A tyrosine on a helix sits at the heart of this site, with leucines beside it and acidic residues around them. The target is a nucleic acid-binding OB-fold protein from Trichococcus, and the binder is an antibody Fv. Every structure and outcome here is a prediction, with no experimental measurement behind it.

Target sequence: MPSAVFPRRKQLTKRTCVRIMMLKDVTDMENGICLKGSVEKIKILKLEETPLIRFTLTVDKQEKQNCLIRAHSLDFLYQVTEGNAIVIYGRKNKRNQVVVQKYHVNQK

Starting design: VH: QVQLQQSGPRLVRPSQTLSLTCAISGDSITGILARWSWIRQSPSRGLEWLGRTFYYKKWNNYYAVSVKSRITVNPDTSRNQFTLQLNSVTPEDTALYYCAREFLASGGSSYIQYWGQGTLVTVSS VL: QSALTQPASVSGSPGQSITISCTGTSSNIGSSNAVSWYQQHPDKAPKVLLYDVSERASGVSSRFSGSKSGNTASLTISGLQAEDQADYHCSSGTTDNTLVFGGGTKLTVL

A model of the two together, with the target as the first chain:
């Protein structure tokens, strides 16, 4: 008997993602992934004006998604703390990492 | 290589303001992800982080709760230096004071990458 | 009182391994991977050994390793050498974007 199949990560619906990310319409979501989760393990991979950052997004408290961010990454480092709830939008690369293009975190 | 050179008086009377200066070479005070802090060390309290200043869209300051009402850390971009001002000192403020360059760590906190040489400040009448 | 609790002293013989603990709370070590370790020899400024729990600073021997579980971080020094005799300090970021230190541990190499 093979190991139990790990449940698929829940993605936000395209319309929900468009609303949260303030995109113009669902066509901006073509081939994109929108995930909600908790941020963990933020690491700076390359330090420059737009740093290359890796982090882990824990979806539904069980599934972990590896993520890369360079777009808006300096703001990300100043605005996002480990443990924050965040919504990300991006596309997967060949290593199954989500390359983040936009994110939303609630400010307190 | 980043170097931090401290200066300032070594004796301060109670109720006065302790002022120390840290000159930075090898980096800019507005450098990316750099944070500039003061730390002190005494036999009774060990190492004690006091506060930091750093530039992100504007100058930002964070201070330890224990000194928050008395401390100011001021950047001076024209001289590439930053200062500590600690008001209303008492003998309990006697310590070895370090300036430091913090580097932004994961999760919004920092680690201390470079330390100044240290200045022993005595608060006594 | 230090925000993080370390043993006051630890000792070991050359070639042995020792571990120094650093215990905090959910508002620092428990919620942050910004945990660092510093070595301080007499009359010198501290020098960073590890950051982000387990990352070695440039030039630091692989004999130094770090880990964290819950509210407790640990520094392990393997292959103990005479020059390892020093004070060791842990630090952690906090949920209020401040930094806190442990009380320090004096390591004696016998």
């Amino acid at each position: 008997m093979p190991s139990a199949v790990f449940p698929r990560r829940k993605q936000l619906t395209k319309r929900t993602c468009v609303r949260i990310m303030m995109l113009k319409d669902v066509t901006d979501m073509e081939n994109g992934i929108c995930l909600k989760g908790s941020v963990e393990k933020i690491k700076i991979l390359k330090l420059e004006e737009t740093p290359l950052i890796r982090f882990t997004l824990t979806v539904d408290k069980q599934e972990k998604q590896n993520c890369l961010i360079r777009a808006h990454s300096l703001d990300f480092l100043y605005q996002v703390t480990e443990g924050n709830a965040i919504v990300i939008y991006g596309r997967k690369n060949k290593r199954n990492q989500v390359v983040v293009q936009k994110y939303h975190v609630n400010q307190k | 290589q980043v170097q931090l050179q401290q200066s300032g008086p070594r004796l301060v009377r109670p109720s006065q303001t302790l002022s120390l200066t840290c000159a930075i070479s090898g980096d800019s005070i507005t450098g990316i992800l750099a944070r500039w802090s003061w730390i002190r060390q005494s036999p009774s309290r060990g190492l004690e982080w006091l506060g930091r200043t750093f530039y992100y869209k504007k100058w930002n300051n964070y201070y330890a709760v224990s000194v928050k009402s008395r401390i100011t850390v001021n950047p001076d971009t024209s001289r590439n230096q930053f200062t500590l001002q600690l008001n209303s000192v008492t003998p309990e403020d006697t310590a070895l004071y370090y300036c430091a360059r913090e580097f932004l760590a994961s999760g919004g906190s920092s680690y201390i990458q470079y330390w100044g040489q240290g200045t022993l400040v005595t608060v006594s009448s | 009182q230090s925000a993080l609790t370390q043993p006051a002293s630890v000792s070991g013989s050359p070639g042995q391994s020792i571990t120094i603990s650093c215990t905090g709370t959910s508002s620092n070590i428990g919620s942050s991977n910004a945990v660092s370790w510093y070595q301080q020899h007499p009359d010198k400024a501290p020098k960073v050994l590890l950051y982000d729990v387990s990352e070695r600073a440039s030039g630091v021997s692989s004999r130094f390793s770090g880990s964290k579980s819950g509210n407790t971080a640990s520094l392990t020094i393997s292959g103990l050498q005479a020059e390892d005799q020093a004070d060791y300090h842990c630090s952690s970021g906090t949920t209020d974007n401040t930094l806190v230190f442990g009380g320090g541990t004096k390591l004696t190499v016998l």

Numbering runs sequentially along each chain. Binder residues are marked heavy or light, and all others belong to the target. At the start, heavy I32, L33, F54, F103 and L104 cover a patch formed by target L47, E49, L74, L77 and Y78. Heavy Y56 hydrogen-bonds to D75, light N33 does the same to E82, and light E55 forms a salt bridge with K43. Each variant is compared with the reference, the best design so far.

Do heavy A105L and S109Q improve binding? Yes, predicted binding goes up, and this variant becomes the reference. Neither original residue has a steady contact, and afterwards only heavy L105 grazes L77. The pose shifts, however: heavy G107 gains a backbone hydrogen bond with L77, heavy L104 reaches Y78 and heavy Y56 reaches L74, while heavy L33 leaves L74 and Y78 and the K43 salt bridge opens. The gain may come from this reseating, though neither edit can be credited alone.

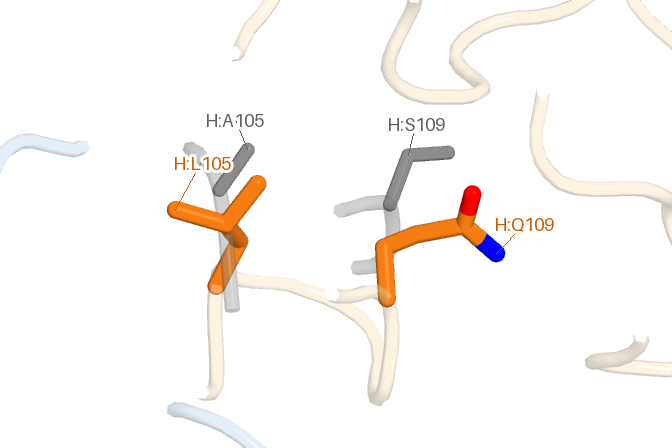
Heavy A105L and S109Q, with old side chains gray and new ones orange; target residues, blue in other close-ups, are too distant to be drawn. The close-ups each come from a single predicted structure, whose polar contacts are dashed; the description keeps to bonds found in a majority of the models.

What is the expected effect of heavy Y56K with light S32Y? They are expected to diminish binding greatly, so the reference stays. Heavy Y56 lies against L74, D75 and Y78 and hydrogen-bonds to D75, while light S32 bonds to the backbone of E82. The variant cannot be placed reliably on the target, so its contacts cannot show which edit is responsible.

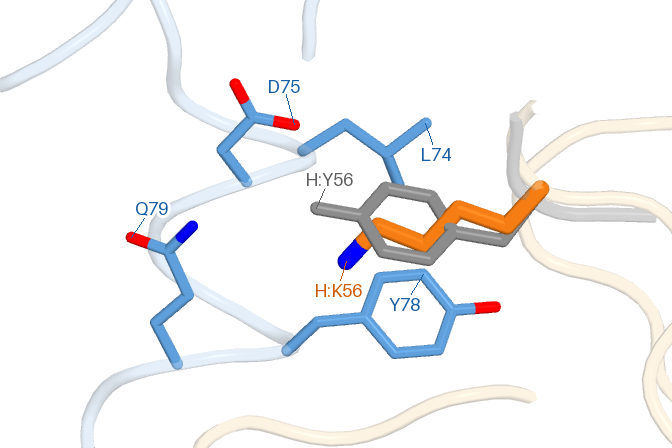
Heavy Y56K, laid onto the earlier design's pose, beside target L74, D75, Y78 and Q79.

Which binds more strongly, heavy F103I or the reference? Neither; they look equivalent in prediction, and the edit is not kept. The phenylalanine rests on L47, whereas isoleucine finds no lasting contact. That contact seems dispensable in this setting.

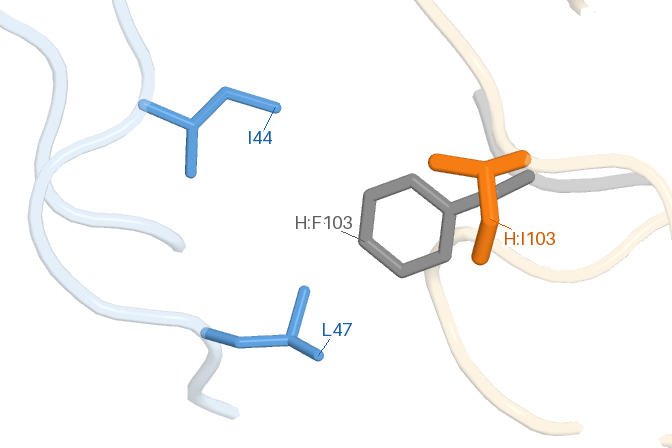
Heavy F103I beside target I44 and L47.

Does heavy S106R help the binder hold the target? Yes, modelled binding improves, and the edit is carried forward. Serine touches only I42. Arginine keeps that contact and extends to E82, forming a salt bridge, so a long, positive side chain plausibly suits this acidic edge. Elsewhere, heavy L33 trades L47 for L74, L77 and Y78, heavy Y56 leaves L74, and heavy K57 loses a salt bridge to D75.

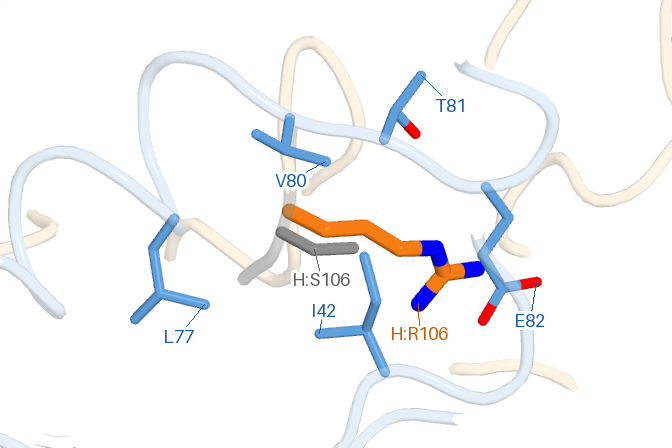
Heavy S106R among target I42, L77, V80, T81 and E82.

What should light S32N do to binding? It is expected to have essentially no effect, and serine stays. Both small polar side chains lie against E82, so the amide seems to add nothing useful.

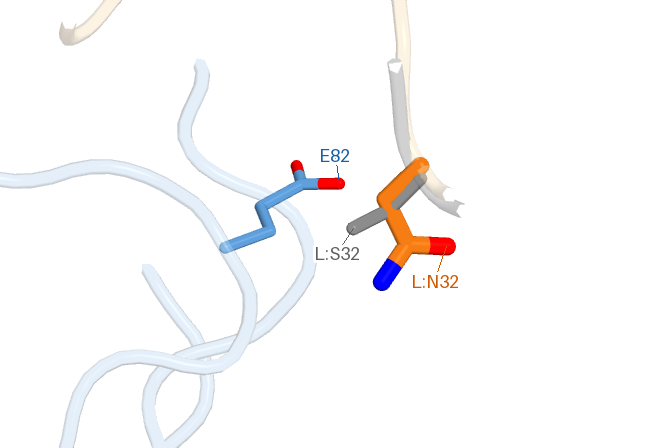
Light S32N beside target E82.

How does heavy Y56H rank against the reference? The reference is predicted to bind more strongly. Tyrosine now hydrogen-bonds to both D75 and Q79 and leans on Y78. Histidine retains D75 and Y78 but loses Q79, probably because it is shorter. A regained salt bridge from heavy K57 to D75 does not make up the difference.

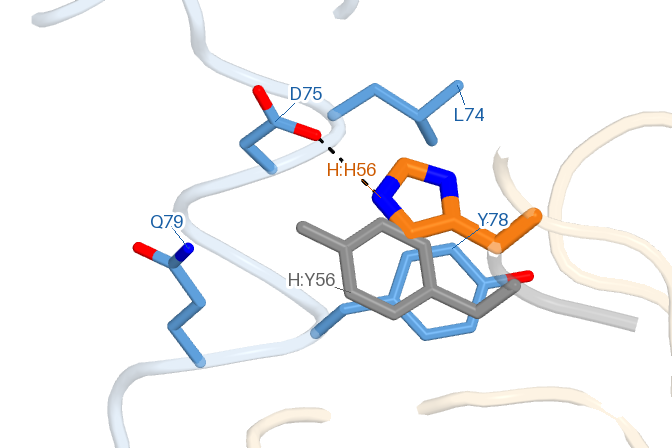
Heavy Y56H beside target L74, D75, Y78 and Q79.

Do heavy L104A and light S32K make a better binder? No, computed binding is worse, and both are dropped. Heavy L104 covers L77 and Y78, while alanine only brushes I44. Light K32 touches E82 as serine does, without forming a salt bridge. Lost hydrophobic contact is the likelier cause, although the edits are not tested separately.

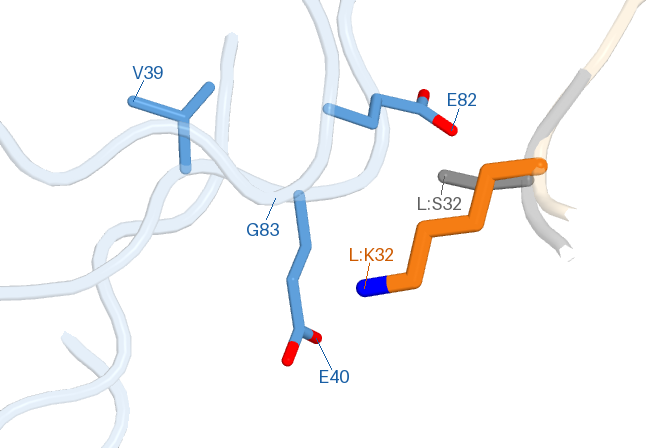
Light S32K near target V39, E40, E82 and G83.

What effect is expected from heavy Y56S with heavy L105D? Predicted binding falls sharply, and the reference stands. The variant has no dependable pose, so any explanation rests on the old contacts. Serine is probably too small to span D75, Y78 and Q79, and aspartate brings a charge to where leucine skims the nonpolar I42 and L77. Either could hurt.

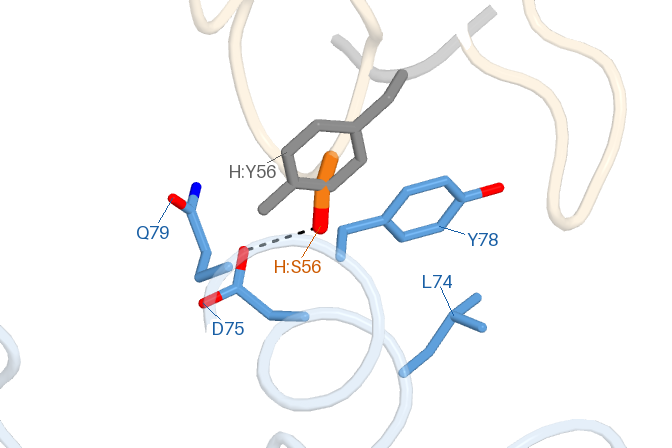
Heavy Y56S beside target L74, D75, Y78 and Q79.

Which holds the target more strongly, heavy Y56M or the reference? The reference does, by a wide predicted margin. Methionine lies against L74, D75 and Y78 but makes neither of tyrosine's hydrogen bonds. Other contacts rearrange, with heavy K57 pairing with D75 and heavy L33 leaving Y78, among other changes. Since histidine keeps one hydrogen bond and costs less, this position appears to favor a ring that can also bond to the helix.

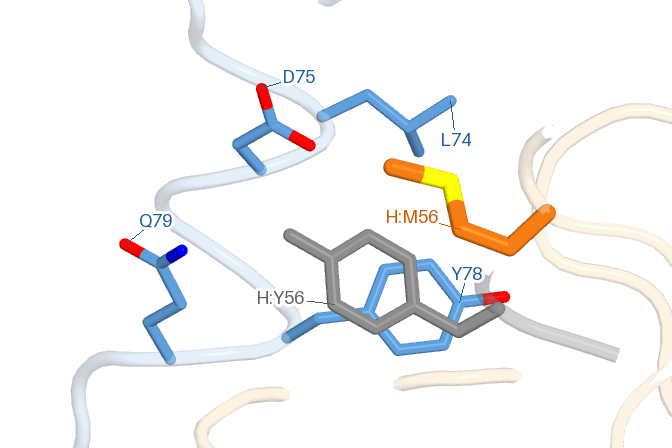
Heavy Y56M beside target L74, D75, Y78 and Q79.

Does binding improve with heavy F103L and L105P? No, modelled binding is far worse, and neither is kept. Heavy L103 loses the ring's contacts with I44 and L47, and heavy P105 grazes I44 in place of I42 and L77. Heavy G107 also loses its backbone bonds to L77 and V80, and heavy R106 no longer lies against E82. Proline restricts the backbone and may distort CDR-H3. The earlier tolerance of heavy F103I supports that reading without proving it.

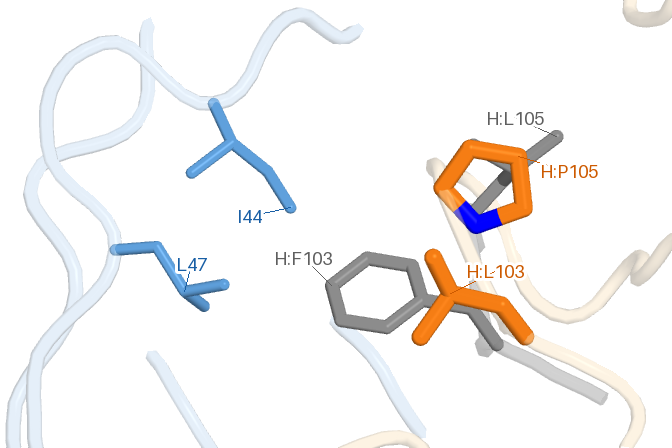
Heavy F103L and L105P near target I44 and L47.

What is the likely effect of heavy I32P with heavy L33V? They are expected to weaken binding, so the reference remains. Proline keeps the contact with L74 and adds E49. Valine touches only L47, giving up leucine's contacts with L74, L77 and Y78 and its backbone hydrogen bond to Y78. Light S32 also leaves E82, while heavy G108 gains a backbone bond to L77. Poorer coverage of the helix by the shorter valine is a plausible cause, but it is not isolated.

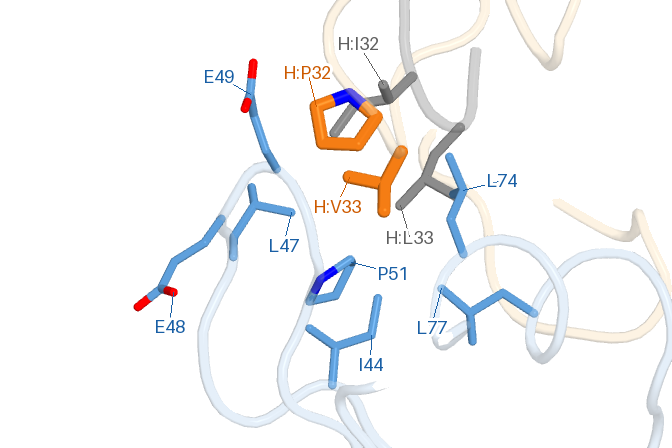
Heavy L33V and I32P near target residues including L47, E49, L74 and L77.

How do heavy I32L and F54Q together rank against the reference? The variant appears stronger in prediction and becomes the reference. Heavy L32 keeps L74 and adds L47 and E48, while heavy Q54 rests on Y78 as phenylalanine does. Heavy L104 loses L77. Leucine's different branching may fit the target loop better, or glutamine may suit the partly polar surroundings of Y78; the pair shares the credit.

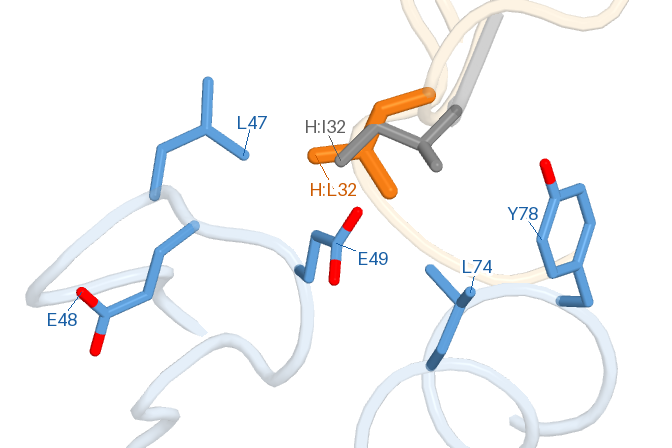
Heavy I32L among target L47, E48, E49, L74 and Y78.

Do heavy L32P and light S32Y strengthen binding? No, predicted binding stays about the same, and the reference is retained. Proline holds L74 but gives up L47 and E48, and tyrosine touches E82 as serine does. Unless the edits offset each other, leucine's extra contacts matter little. The tolerance of light Y32 here also points toward heavy Y56K as the trouble in their earlier pairing.

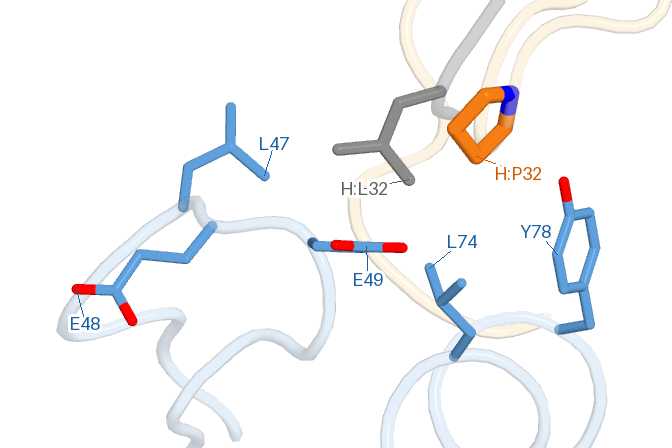
Heavy L32P among target L47, E48, E49, L74 and Y78.

What should be expected of heavy R106L? Computed binding drops steeply, and arginine stays. It lies along I42 and E82 and pairs with the latter's charge, whereas the leucine variant yields no trustworthy pose. With both serine and leucine ranking below arginine, charge and reach seem to count for more here than hydrophobic bulk.

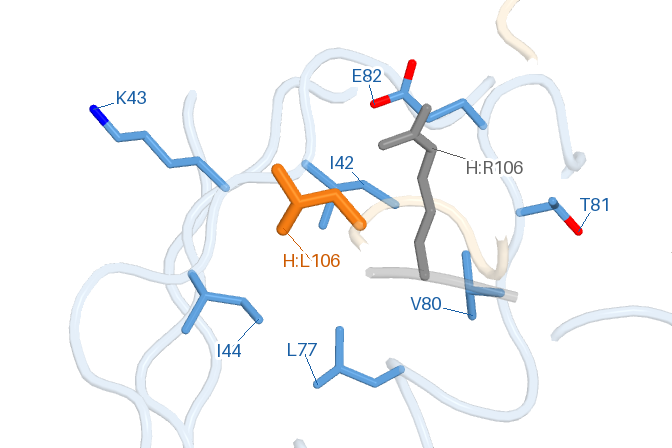
Heavy R106L near target residues including I42, L77, T81 and E82.

Which is the stronger binder, heavy R35Q or the reference? The variant is predicted to be stronger, and the edit is kept. Neither side chain makes steady contact with the target, though heavy L104 regains L77. The effect may be indirect, through the seating of nearby loops, but the contacts do not settle it.

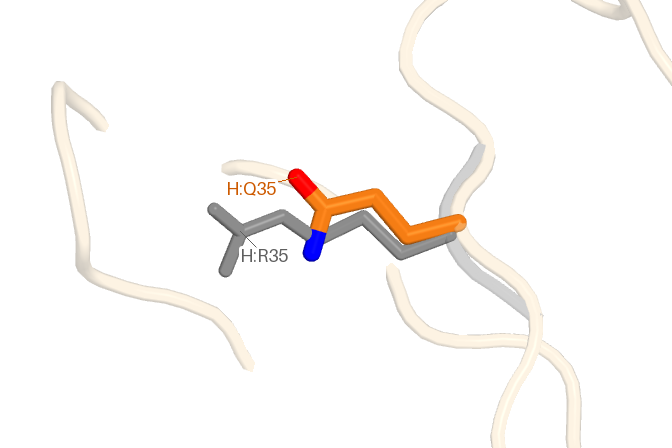
Heavy R35Q, with no target residue near enough to be drawn.

This last variant is the best overall, with far better predicted binding than the start. It carries heavy I32L, R35Q, F54Q, A105L, S106R and S109Q, with the light chain unchanged, and its interface is modelled with confidence.

Final design: VH: QVQLQQSGPRLVRPSQTLSLTCAISGDSITGLLAQWSWIRQSPSRGLEWLGRTQYYKKWNNYYAVSVKSRITVNPDTSRNQFTLQLNSVTPEDTALYYCAREFLLRGGQSYIQYWGQGTLVTVSS VL: QSALTQPASVSGSPGQSITISCTGTSSNIGSSNAVSWYQQHPDKAPKVLLYDVSERASGVSSRFSGSKSGNTASLTISGLQAEDQADYHCSSGTTDNTLVFGGGTKLTVL

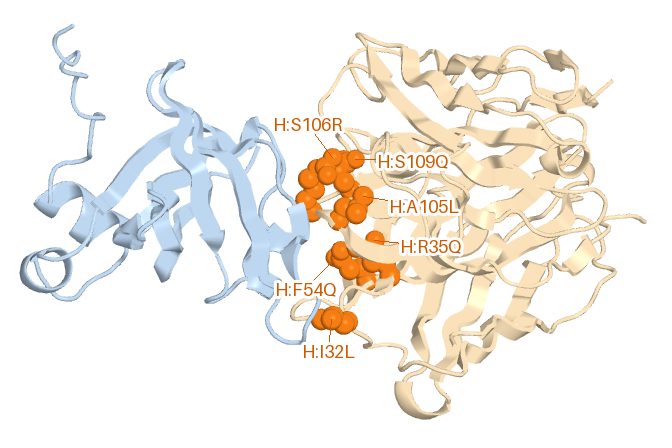
The whole final complex, with the target pale blue, the binder pale orange and side chains that differ from the start as orange spheres.

The predictions favor a binder that covers the target's hydrophobic patch and anchors itself to the polar residues on either side. Leucines at heavy 33 and 104 cover L77 and Y78, with heavy L33 also reaching L74. Tyrosine at heavy 56 supplies a ring against Y78 and hydrogen bonds to D75 and Q79. Arginine at heavy 106 pairs with E82, and the backbone of heavy G107 bonds to L77, V80 and T81. Heavy Q54 adds contact with Y78, and light E55 again bridges to K43 in the final model.

There appears to be more freedom at heavy 32, heavy 103 and light 32, and glutamine is favored over arginine at heavy 35 despite making no steady contact. The predictions argue against replacing heavy Y56 or removing the charge at heavy 106. On the weaker evidence of paired edits, they also discourage shortening the leucines at heavy 33 and 104, or placing proline or aspartate at heavy 105.